The target was a Fis family transcriptional regulator from Neptuniibacter.

Target sequence: MNKSDKKLEKALRESLTEVCDIALESVAGFQWITHRVDFKRFPDSLRIVAVFATDDDISHAKSHREDLYLQSLITDKLTSAGIKLKKPEKQIFLDSEQACDLQCEGDWNRKLLRY

Starting antibody Fv, numbered sequentially along each chain: VH: QVQLTESGPGLVAPSQSLSITCTVSGFSLKSYHVHWVRQPPGKGLEWLVVIWLDDETDYNSALKSRLSISKDNSKSQVFLKMNSLQTDDTAMYYCARFPPMDYWGQGTTLTVSS VL: DIELTQSPATLSVTPGDSVSLSCRASQSVSRYLHWYQQKSHESPRLLIKYASTRESGIPSRFSGSGSGTDFTLSINSVETEDFGMYFCQQGYGTTYTFGGGTKLEIK

Backbone model:
Amino acid sequence: MNKSDKKLEKALRESLTEVCDIALESVAGFQWITHRVDFKRFPDSLRIVAVFATDDDISHAKSHREDLYLQSLITDKLTSAGIKLKKPEKQIFLDSEQACDLQCEGDWNRKLLRY
Amino acid sequence: QVQLTESGPGLVAPSQSLSITCTVSGFSLKSYHVHWVRQPPGKGLEWLVVIWLDDETDYNSALKSRLSISKDNSKSQVFLKMNSLQTDDTAMYYCARFPPMDYWGQGTTLTVSS
Amino acid sequence: DIELTQSPATLSVTPGDSVSLSCRASQSVSRYLHWYQQKSHESPRLLIKYASTRESGIPSRFSGSGSGTDFTLSINSVETEDFGMYFCQQGYGTTYTFGGGTKLEIK
Repeated sequence: MNKSDKKLEKALRESLTEVCDIALESVAGFQWITHRVDFKRFPDSLRIVAVFATDDDISHAKSHREDLYLQSLITDKLTSAGIKLKKPEKQIFLDSEQACDLQCEGDWNRKLLRY
Repeated sequence: QVQLTESGPGLVAPSQSLSITCTVSGFSLKSYHVHWVRQPPGKGLEWLVVIWLDDETDYNSALKSRLSISKDNSKSQVFLKMNSLQTDDTAMYYCARFPPMDYWGQGTTLTVSS
Repeated sequence: DIELTQSPATLSVTPGDSVSLSCRASQSVSRYLHWYQQKSHESPRLLIKYASTRESGIPSRFSGSGSGTDFTLSINSVETEDFGMYFCQQGYGTTYTFGGGTKLEIK
């Protein structure tokens, strides 16, 4: 990873940490947020996963447009850091600890490979 | 700083229509939902309607036939209209930001009287 | 619609007392229950969100508990500035409702 990629990775982590701090206070059931990226195809390869406690929390969030709120919050924080998502609705995903426990025995390294 | 301010006609005759405006500052209507809530004198809070950040709406089921909500993102304004006013529509009308309802306007009083 | 029943309707207390306010939902609202304070001639102020999370700037003497249908707002050592109305509100459905309120007044 070259110096430009390291700066992008730092900007990504810092921006998503800000999102996490806000979402922990404003989005019920939200737990944490992570990303995957291939810097050879940046930013189109960027995949962002917001993790909720349960699938019921995800269903509630969607019915209350909290998924759209999170999408907007993530997009705004990344844009402020110079990272513009072209298709945020196809690059931002919701998942749950419940789903990871059932499908991947709690192993997020396995769960995140699907993104 | 986040601020919401309601403005409306104050006094309206029965059977007429209400039109009130919520003007917001310090945040974008593209990123937040806005709710209307009313409070009759000496009584509790009654939720009326939401306009979601994607312009979709959900209404209090008892009032749905008389309410409409819209917004103008470029003017930072949300508009509430209520038809066929009666005296029991007399109340303080608030707009509030969501999520969560952490900021409320100061309210505007509507009196419906002949 | 999900109905919220608050009790008691009125609490008369002396500053320094500790009190609990009840909100019961007609069906489960999970943790999607919020508490507001309203003082005379003021707009409502959010105190507790999602049953138990205190809003930023709210004193630690306020706390919320409960899940499902039964919720409690507790005020440990009431101060003179705490007198006023308290409302619960459910955010589980896409059509929201408020409880009828509890008035906290000086004895």

All structures and binding outcomes below are predictions from modelled interfaces, not measurements.

## Trial 1

With VH W52Y + VL G91E, the binder was predicted to grip the target far better. In CDR-H2, VH Trp52 had packed against target His64 and Arg65, whereas tyrosine lay against Arg65 alone. In CDR-L3, VL Glu91 kept glycine's backbone hydrogen bonds to target His60 and His64, and its side chain packed against both and hydrogen-bonded to His60. A carboxylate suits histidine, although this one lay near the like charge of target Glu66.

Elsewhere, VH Ser31 gained a hydrogen bond to target Asp76, VH His33 and Glu56 engaged target Arg65, and VL Tyr92 lost a backbone bond to target His60. This trial could not apportion credit between the edits, and the pair became the reference.

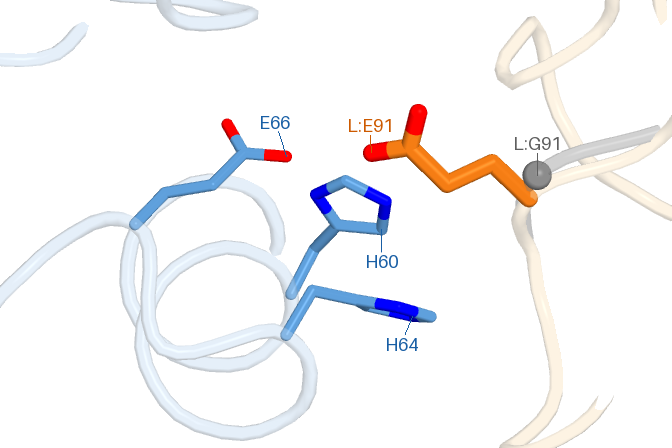
VL G91E beside target His60, His64 and Glu66, with the old side chain in gray, the new in orange and target residues in blue. Only one of the repeated predictions is pictured each time, with dashes for its possible hydrogen bonds; a bond that most other predictions lack is treated as absent in the text.

## Trial 2

VL E55V brought a predicted gain in complex formation. Neither residue at this CDR-L2 position held a steady contact with the target, although VH Phe98 now packed against target Glu66. Removing a negative charge may have helped near an acidic surface, but the contacts offered no direct explanation. The edit joined the reference.

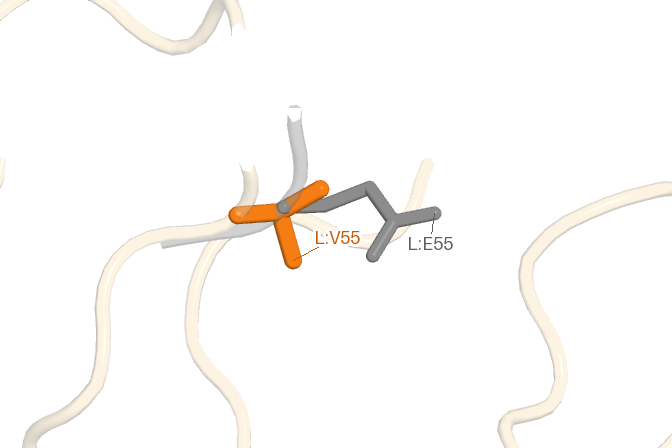
VL E55V, with no target residue close enough to be drawn.

## Trial 3

The VH S31R variant lost much of its predicted affinity. In CDR-H1, serine had hydrogen-bonded to Ser72 and Asp76 on one face of a target helix. Arginine packed against Asp76 and formed a salt bridge with it, but gave up Ser72. An exposed ion pair may have repaid too little of the cost of ordering and desolvating a long, charged side chain. Serine was retained.

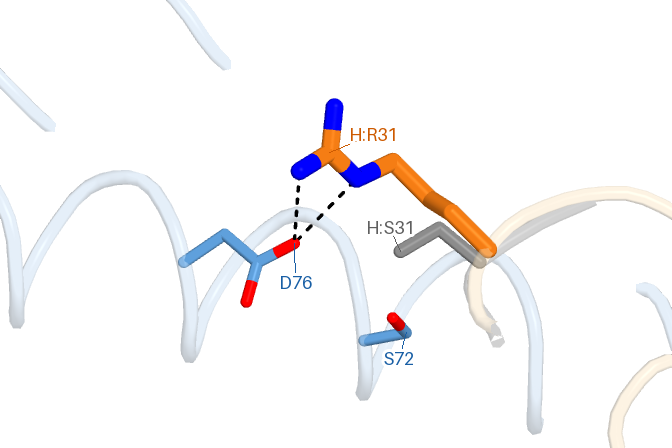
VH S31R beside target Ser72 and Asp76.

## Trial 4

The model suggested that VH P99V greatly hindered recognition of the target. This CDR-H3 proline had rested against target Glu66 and Tyr69, whereas valine only grazed Glu66. VH Pro100 lost its contact with target Ser26, VH Ser31 lost its bond to target Asp76, and VH His33 switched its hydrogen bond from the backbone of target Arg65 to that of His64. Proline restricts the backbone, so it probably held the loop in shape as well as providing surface. The edit was discarded.

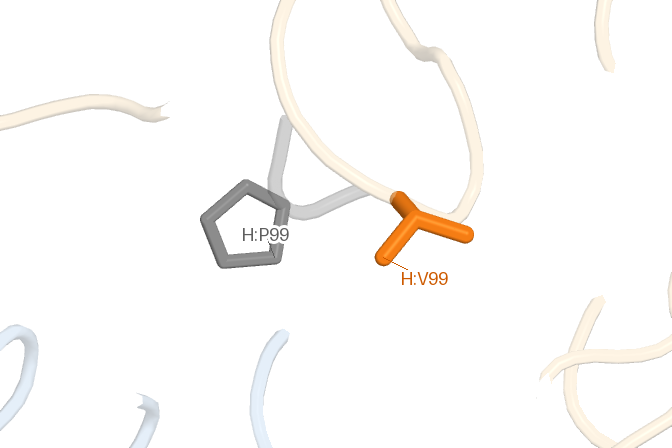
VH P99V, with the old binder laid onto the new pose and no target residue close enough to be drawn.

## Trial 5

VH Y52F + VL Y32D was predicted to disfavor complex formation strongly. The first edit removed the hydroxyl from the ring lying against target Arg65. The second replaced a CDR-L1 tyrosine that had packed against target Ala28 and His60 and hydrogen-bonded to Asp57. The variant could not be placed reliably on the target, so its contacts were unknown. An aspartate near target Asp57 could be repulsive, but neither edit could be blamed individually. Both were discarded.

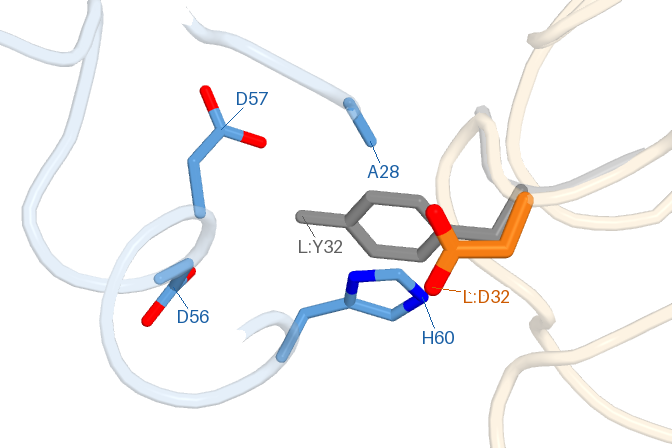
VL Y32D near target Ala28, Asp56, Asp57 and His60, with the variant laid onto the earlier design's pose.

## Trial 6

With VH P99L + VL Y92K, the modelled grip on the target weakened. Leucine only brushed target His64 and Glu66, losing proline's contact with Tyr69. In CDR-L3, lysine made marginal contact with target His60 and His64, without the backbone hydrogen bond that tyrosine had made to His64. VH Phe98 also left target Glu66, and VH Pro100 again left target Ser26. The resemblance to VH P99V suggested a disturbed CDR-H3, although the lysine may have contributed. The reference was unchanged.

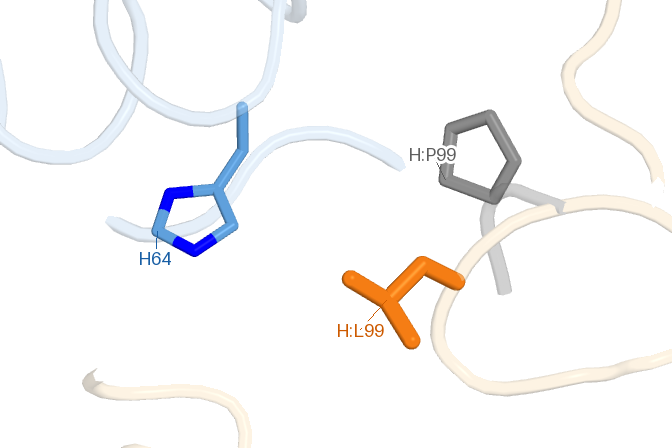
VH P99L near target His64, with the old binder laid onto the new pose.

## Trial 7

The computed consequence of VH S31I was a gain in binding. Isoleucine exchanged serine's two hydrogen bonds for packing against target Tyr69, Ser72, Leu73 and Asp76, which span successive helical turns. The adjacent VH Tyr32 also gained a hydrogen bond to target Tyr69. A branched, nonpolar side chain could cover the hydrophobic surface of Tyr69 and Leu73, which neither serine nor arginine had engaged. The edit was carried into the reference.

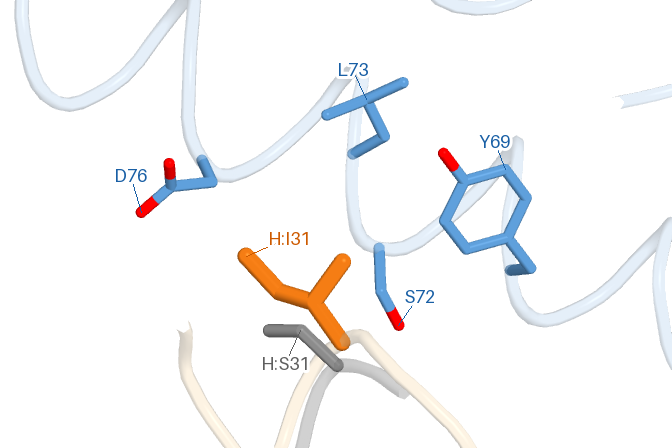
VH S31I beside target Tyr69, Ser72, Leu73 and Asp76.

## Trial 8

The VL Y32S variant lost predicted affinity. Serine kept a hydroxyl but made only a faint contact with target His60, giving up tyrosine's packing against Ala28 and its hydrogen bond to Asp57. VL Tyr50 also lost its bonds to the backbone of target Ser26 and Ala28, and VL Glu91 lost its backbone bond to target His60. The ring appeared both to deliver the hydroxyl and to support neighboring contacts. Tyrosine was retained.

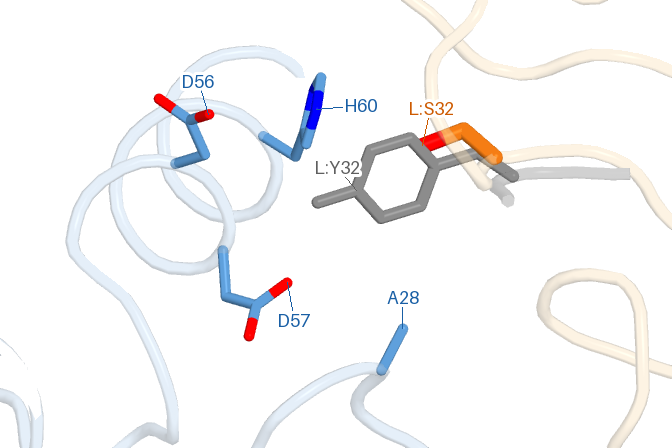
VL Y32S near target Ala28, Asp56, Asp57 and His60.

## Trial 9

In the model, VH I31K + VL R31K severely hindered recognition. VH Lys31 formed a salt bridge with target Asp76 but abandoned Tyr69, Ser72 and Leu73, and VH Tyr32 lost its bond to target Tyr69. In CDR-L1, VL Lys31 preserved arginine's salt bridge with target Asp57. The VH edit was the likelier cause, since arginine there had behaved similarly, but the two were not separated. Neither was kept.

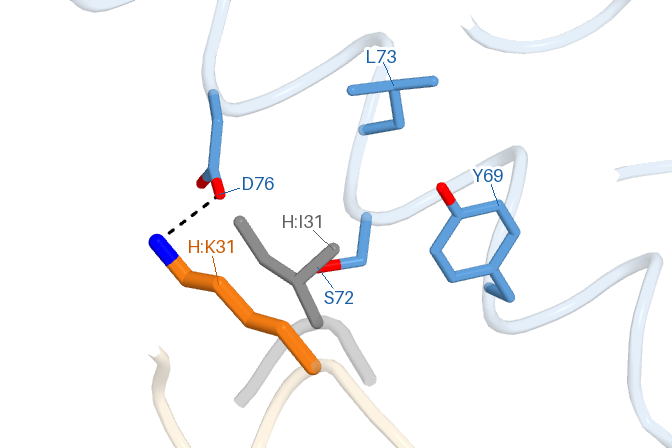
VH I31K beside target Tyr69, Ser72, Leu73 and Asp76.

## Trial 10

VL S52T likely left complex formation essentially unaffected. Neither serine nor threonine at this CDR-L2 position made a lasting contact with the target, so the added methyl group apparently had nothing to fill or obstruct. The reference kept serine.

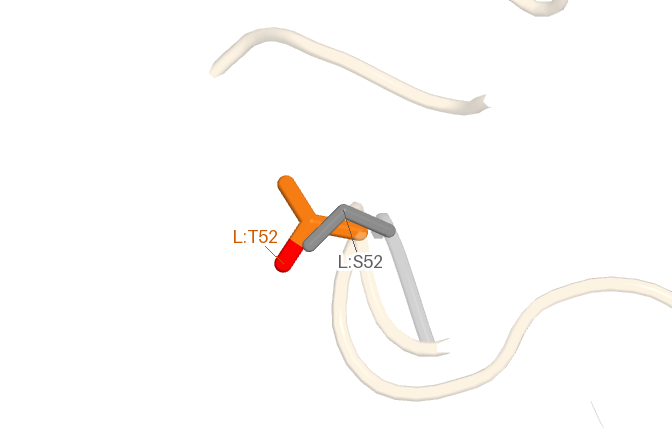
VL S52T, with no target residue near enough to be shown.

## Trial 11

With VL Y32T, the binder was predicted to hold the target less well. Threonine packed against target His60 but, like serine, reached neither Ala28 nor Asp57. VL Tyr50 again lost both hydrogen bonds to the target backbone, and the framework residue VL Lys49 lost its salt bridge with target Glu25. A new bond from VL Ser56 to target Glu25 evidently did not compensate. A short hydroxyl side chain again seemed unable to span the site, and the edit was discarded.

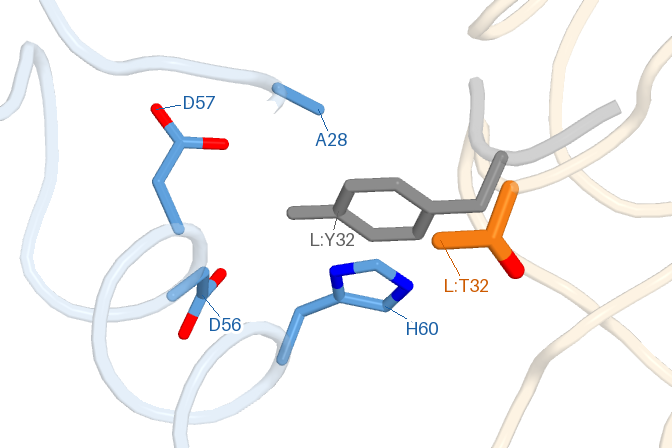
VL Y32T near target Ala28, Asp56, Asp57 and His60.

## Trial 12

VH F98Y made no appreciable difference to predicted binding. In the reference, this CDR-H3 phenylalanine packed against target His64 and Glu66, whereas tyrosine hydrogen-bonded to Glu66 instead. The polar contact appeared roughly to balance the packing it replaced. The reference kept phenylalanine.

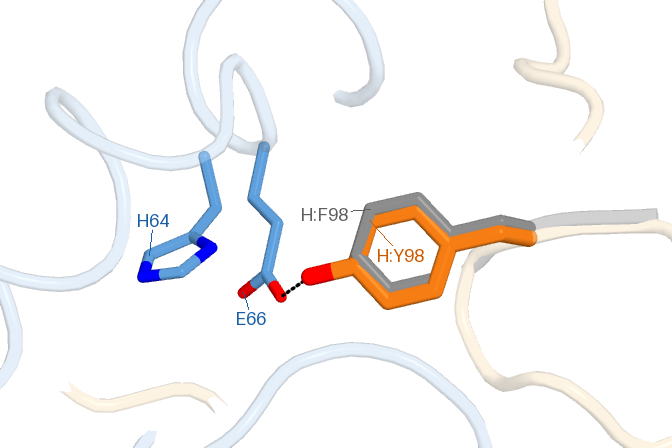
VH F98Y beside target His64 and Glu66.

## Trial 13

The VH F98I variant suffered a large loss of predicted affinity. Isoleucine made no persistent contact with target His64, Glu66 or any other target residue. CDR-H1 loosened too: VH Ile31 left target Leu73, and VH Tyr32 and His33 lost their hydrogen bonds to target Tyr69 and the Arg65 backbone, respectively. Since tyrosine had been tolerated, the position seemed to need the reach and flat shape of an aromatic ring rather than hydrophobicity alone. The edit was discarded.

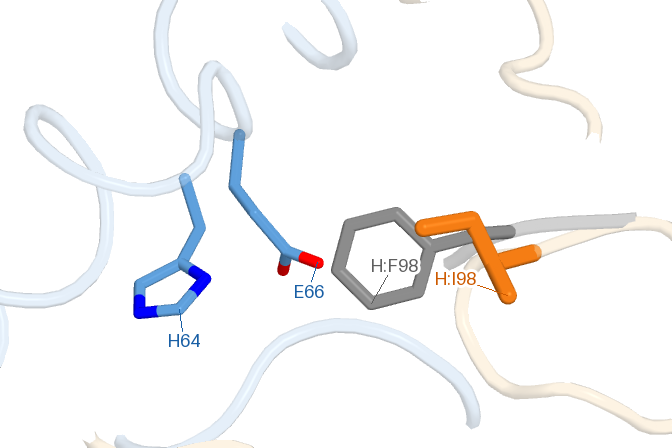
VH F98I near target His64 and Glu66.

## Trial 14

The model suggested that VH Y52W, a return to the starting residue, hindered recognition. Tryptophan again packed against target His64 as well as Arg65, while VL Tyr50 lost its hydrogen bond to the backbone of target Ser26. The wider contact did not explain the loss, although the larger ring may have shifted the fit of the two chains on the target. This isolated reversal showed that tyrosine was favored in the current background, and it was retained.

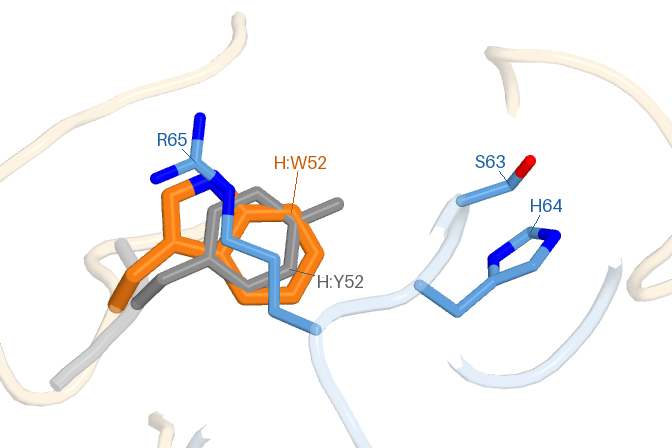
VH Y52W beside target Ser63, His64 and Arg65.

## Trial 15

VL T94V was predicted to leave complex formation about the same. Threonine and the similarly shaped valine both only skimmed target Ser63 and His64, suggesting that the hydroxyl at this CDR-L3 position contributed little. The reference was unchanged.

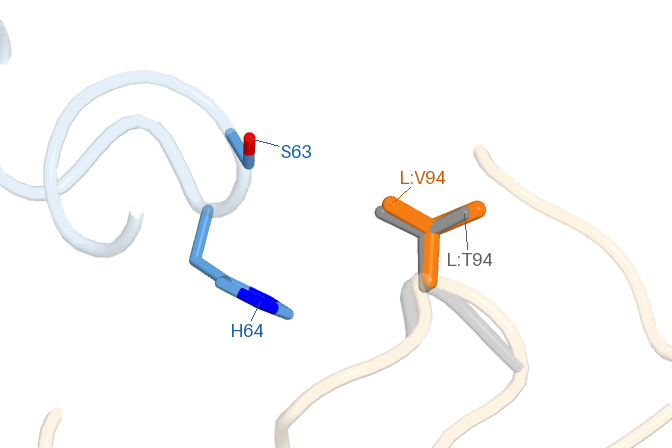
VL T94V near target Ser63 and His64.

## The final design

The best design was the reference established in trial 7, carrying VH S31I + VH W52Y + VL E55V + VL G91E. It was predicted to bind far better than the starting antibody, and its interface was modelled with confidence.

Final sequence: VH: QVQLTESGPGLVAPSQSLSITCTVSGFSLKIYHVHWVRQPPGKGLEWLVVIYLDDETDYNSALKSRLSISKDNSKSQVFLKMNSLQTDDTAMYYCARFPPMDYWGQGTTLTVSS VL: DIELTQSPATLSVTPGDSVSLSCRASQSVSRYLHWYQQKSHESPRLLIKYASTRVSGIPSRFSGSGSGTDFTLSINSVETEDFGMYFCQQEYGTTYTFGGGTKLEIK

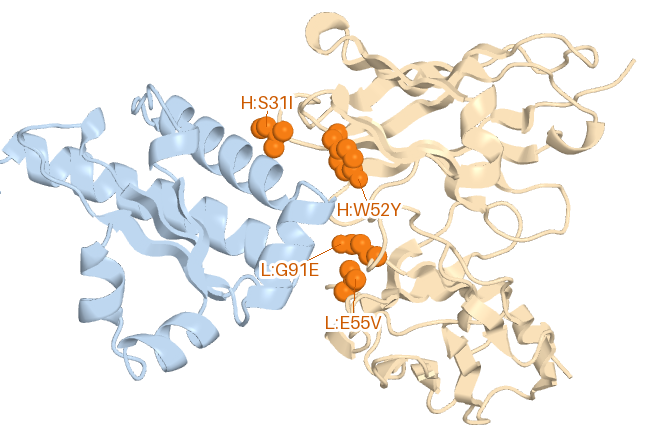
The whole final complex, with the target in pale blue, the binder in pale orange and side chains that differ from the start as orange spheres.

On the VH side, the predictions favored nonpolar packing by Ile31 across the target helix from Tyr69 to Asp76, and tyrosine over tryptophan at position 52 against target Arg65. In CDR-H3, they favored an aromatic ring at 98 beside target Glu66 and proline at 99 against target Glu66 and Tyr69.

On the VL side, they favored Tyr32, long enough to link target Ala28, Asp57 and His60, and valine over glutamate at the noncontacting position 55. VL Glu91 engaged target His60 and His64, although its benefit was never isolated. VL Arg31 and Lys49 supplied salt bridges to target Asp57 and Glu25, and VL Tyr50 bonded to the target backbone at Ser26 and Ala28. Conservative changes at VL 52 and 94 had little predicted effect.

The predictions argued against long, positive side chains at VH 31, even with a salt bridge to target Asp76, against aliphatic replacements at VH 98 or 99, and against short side chains at VL 32.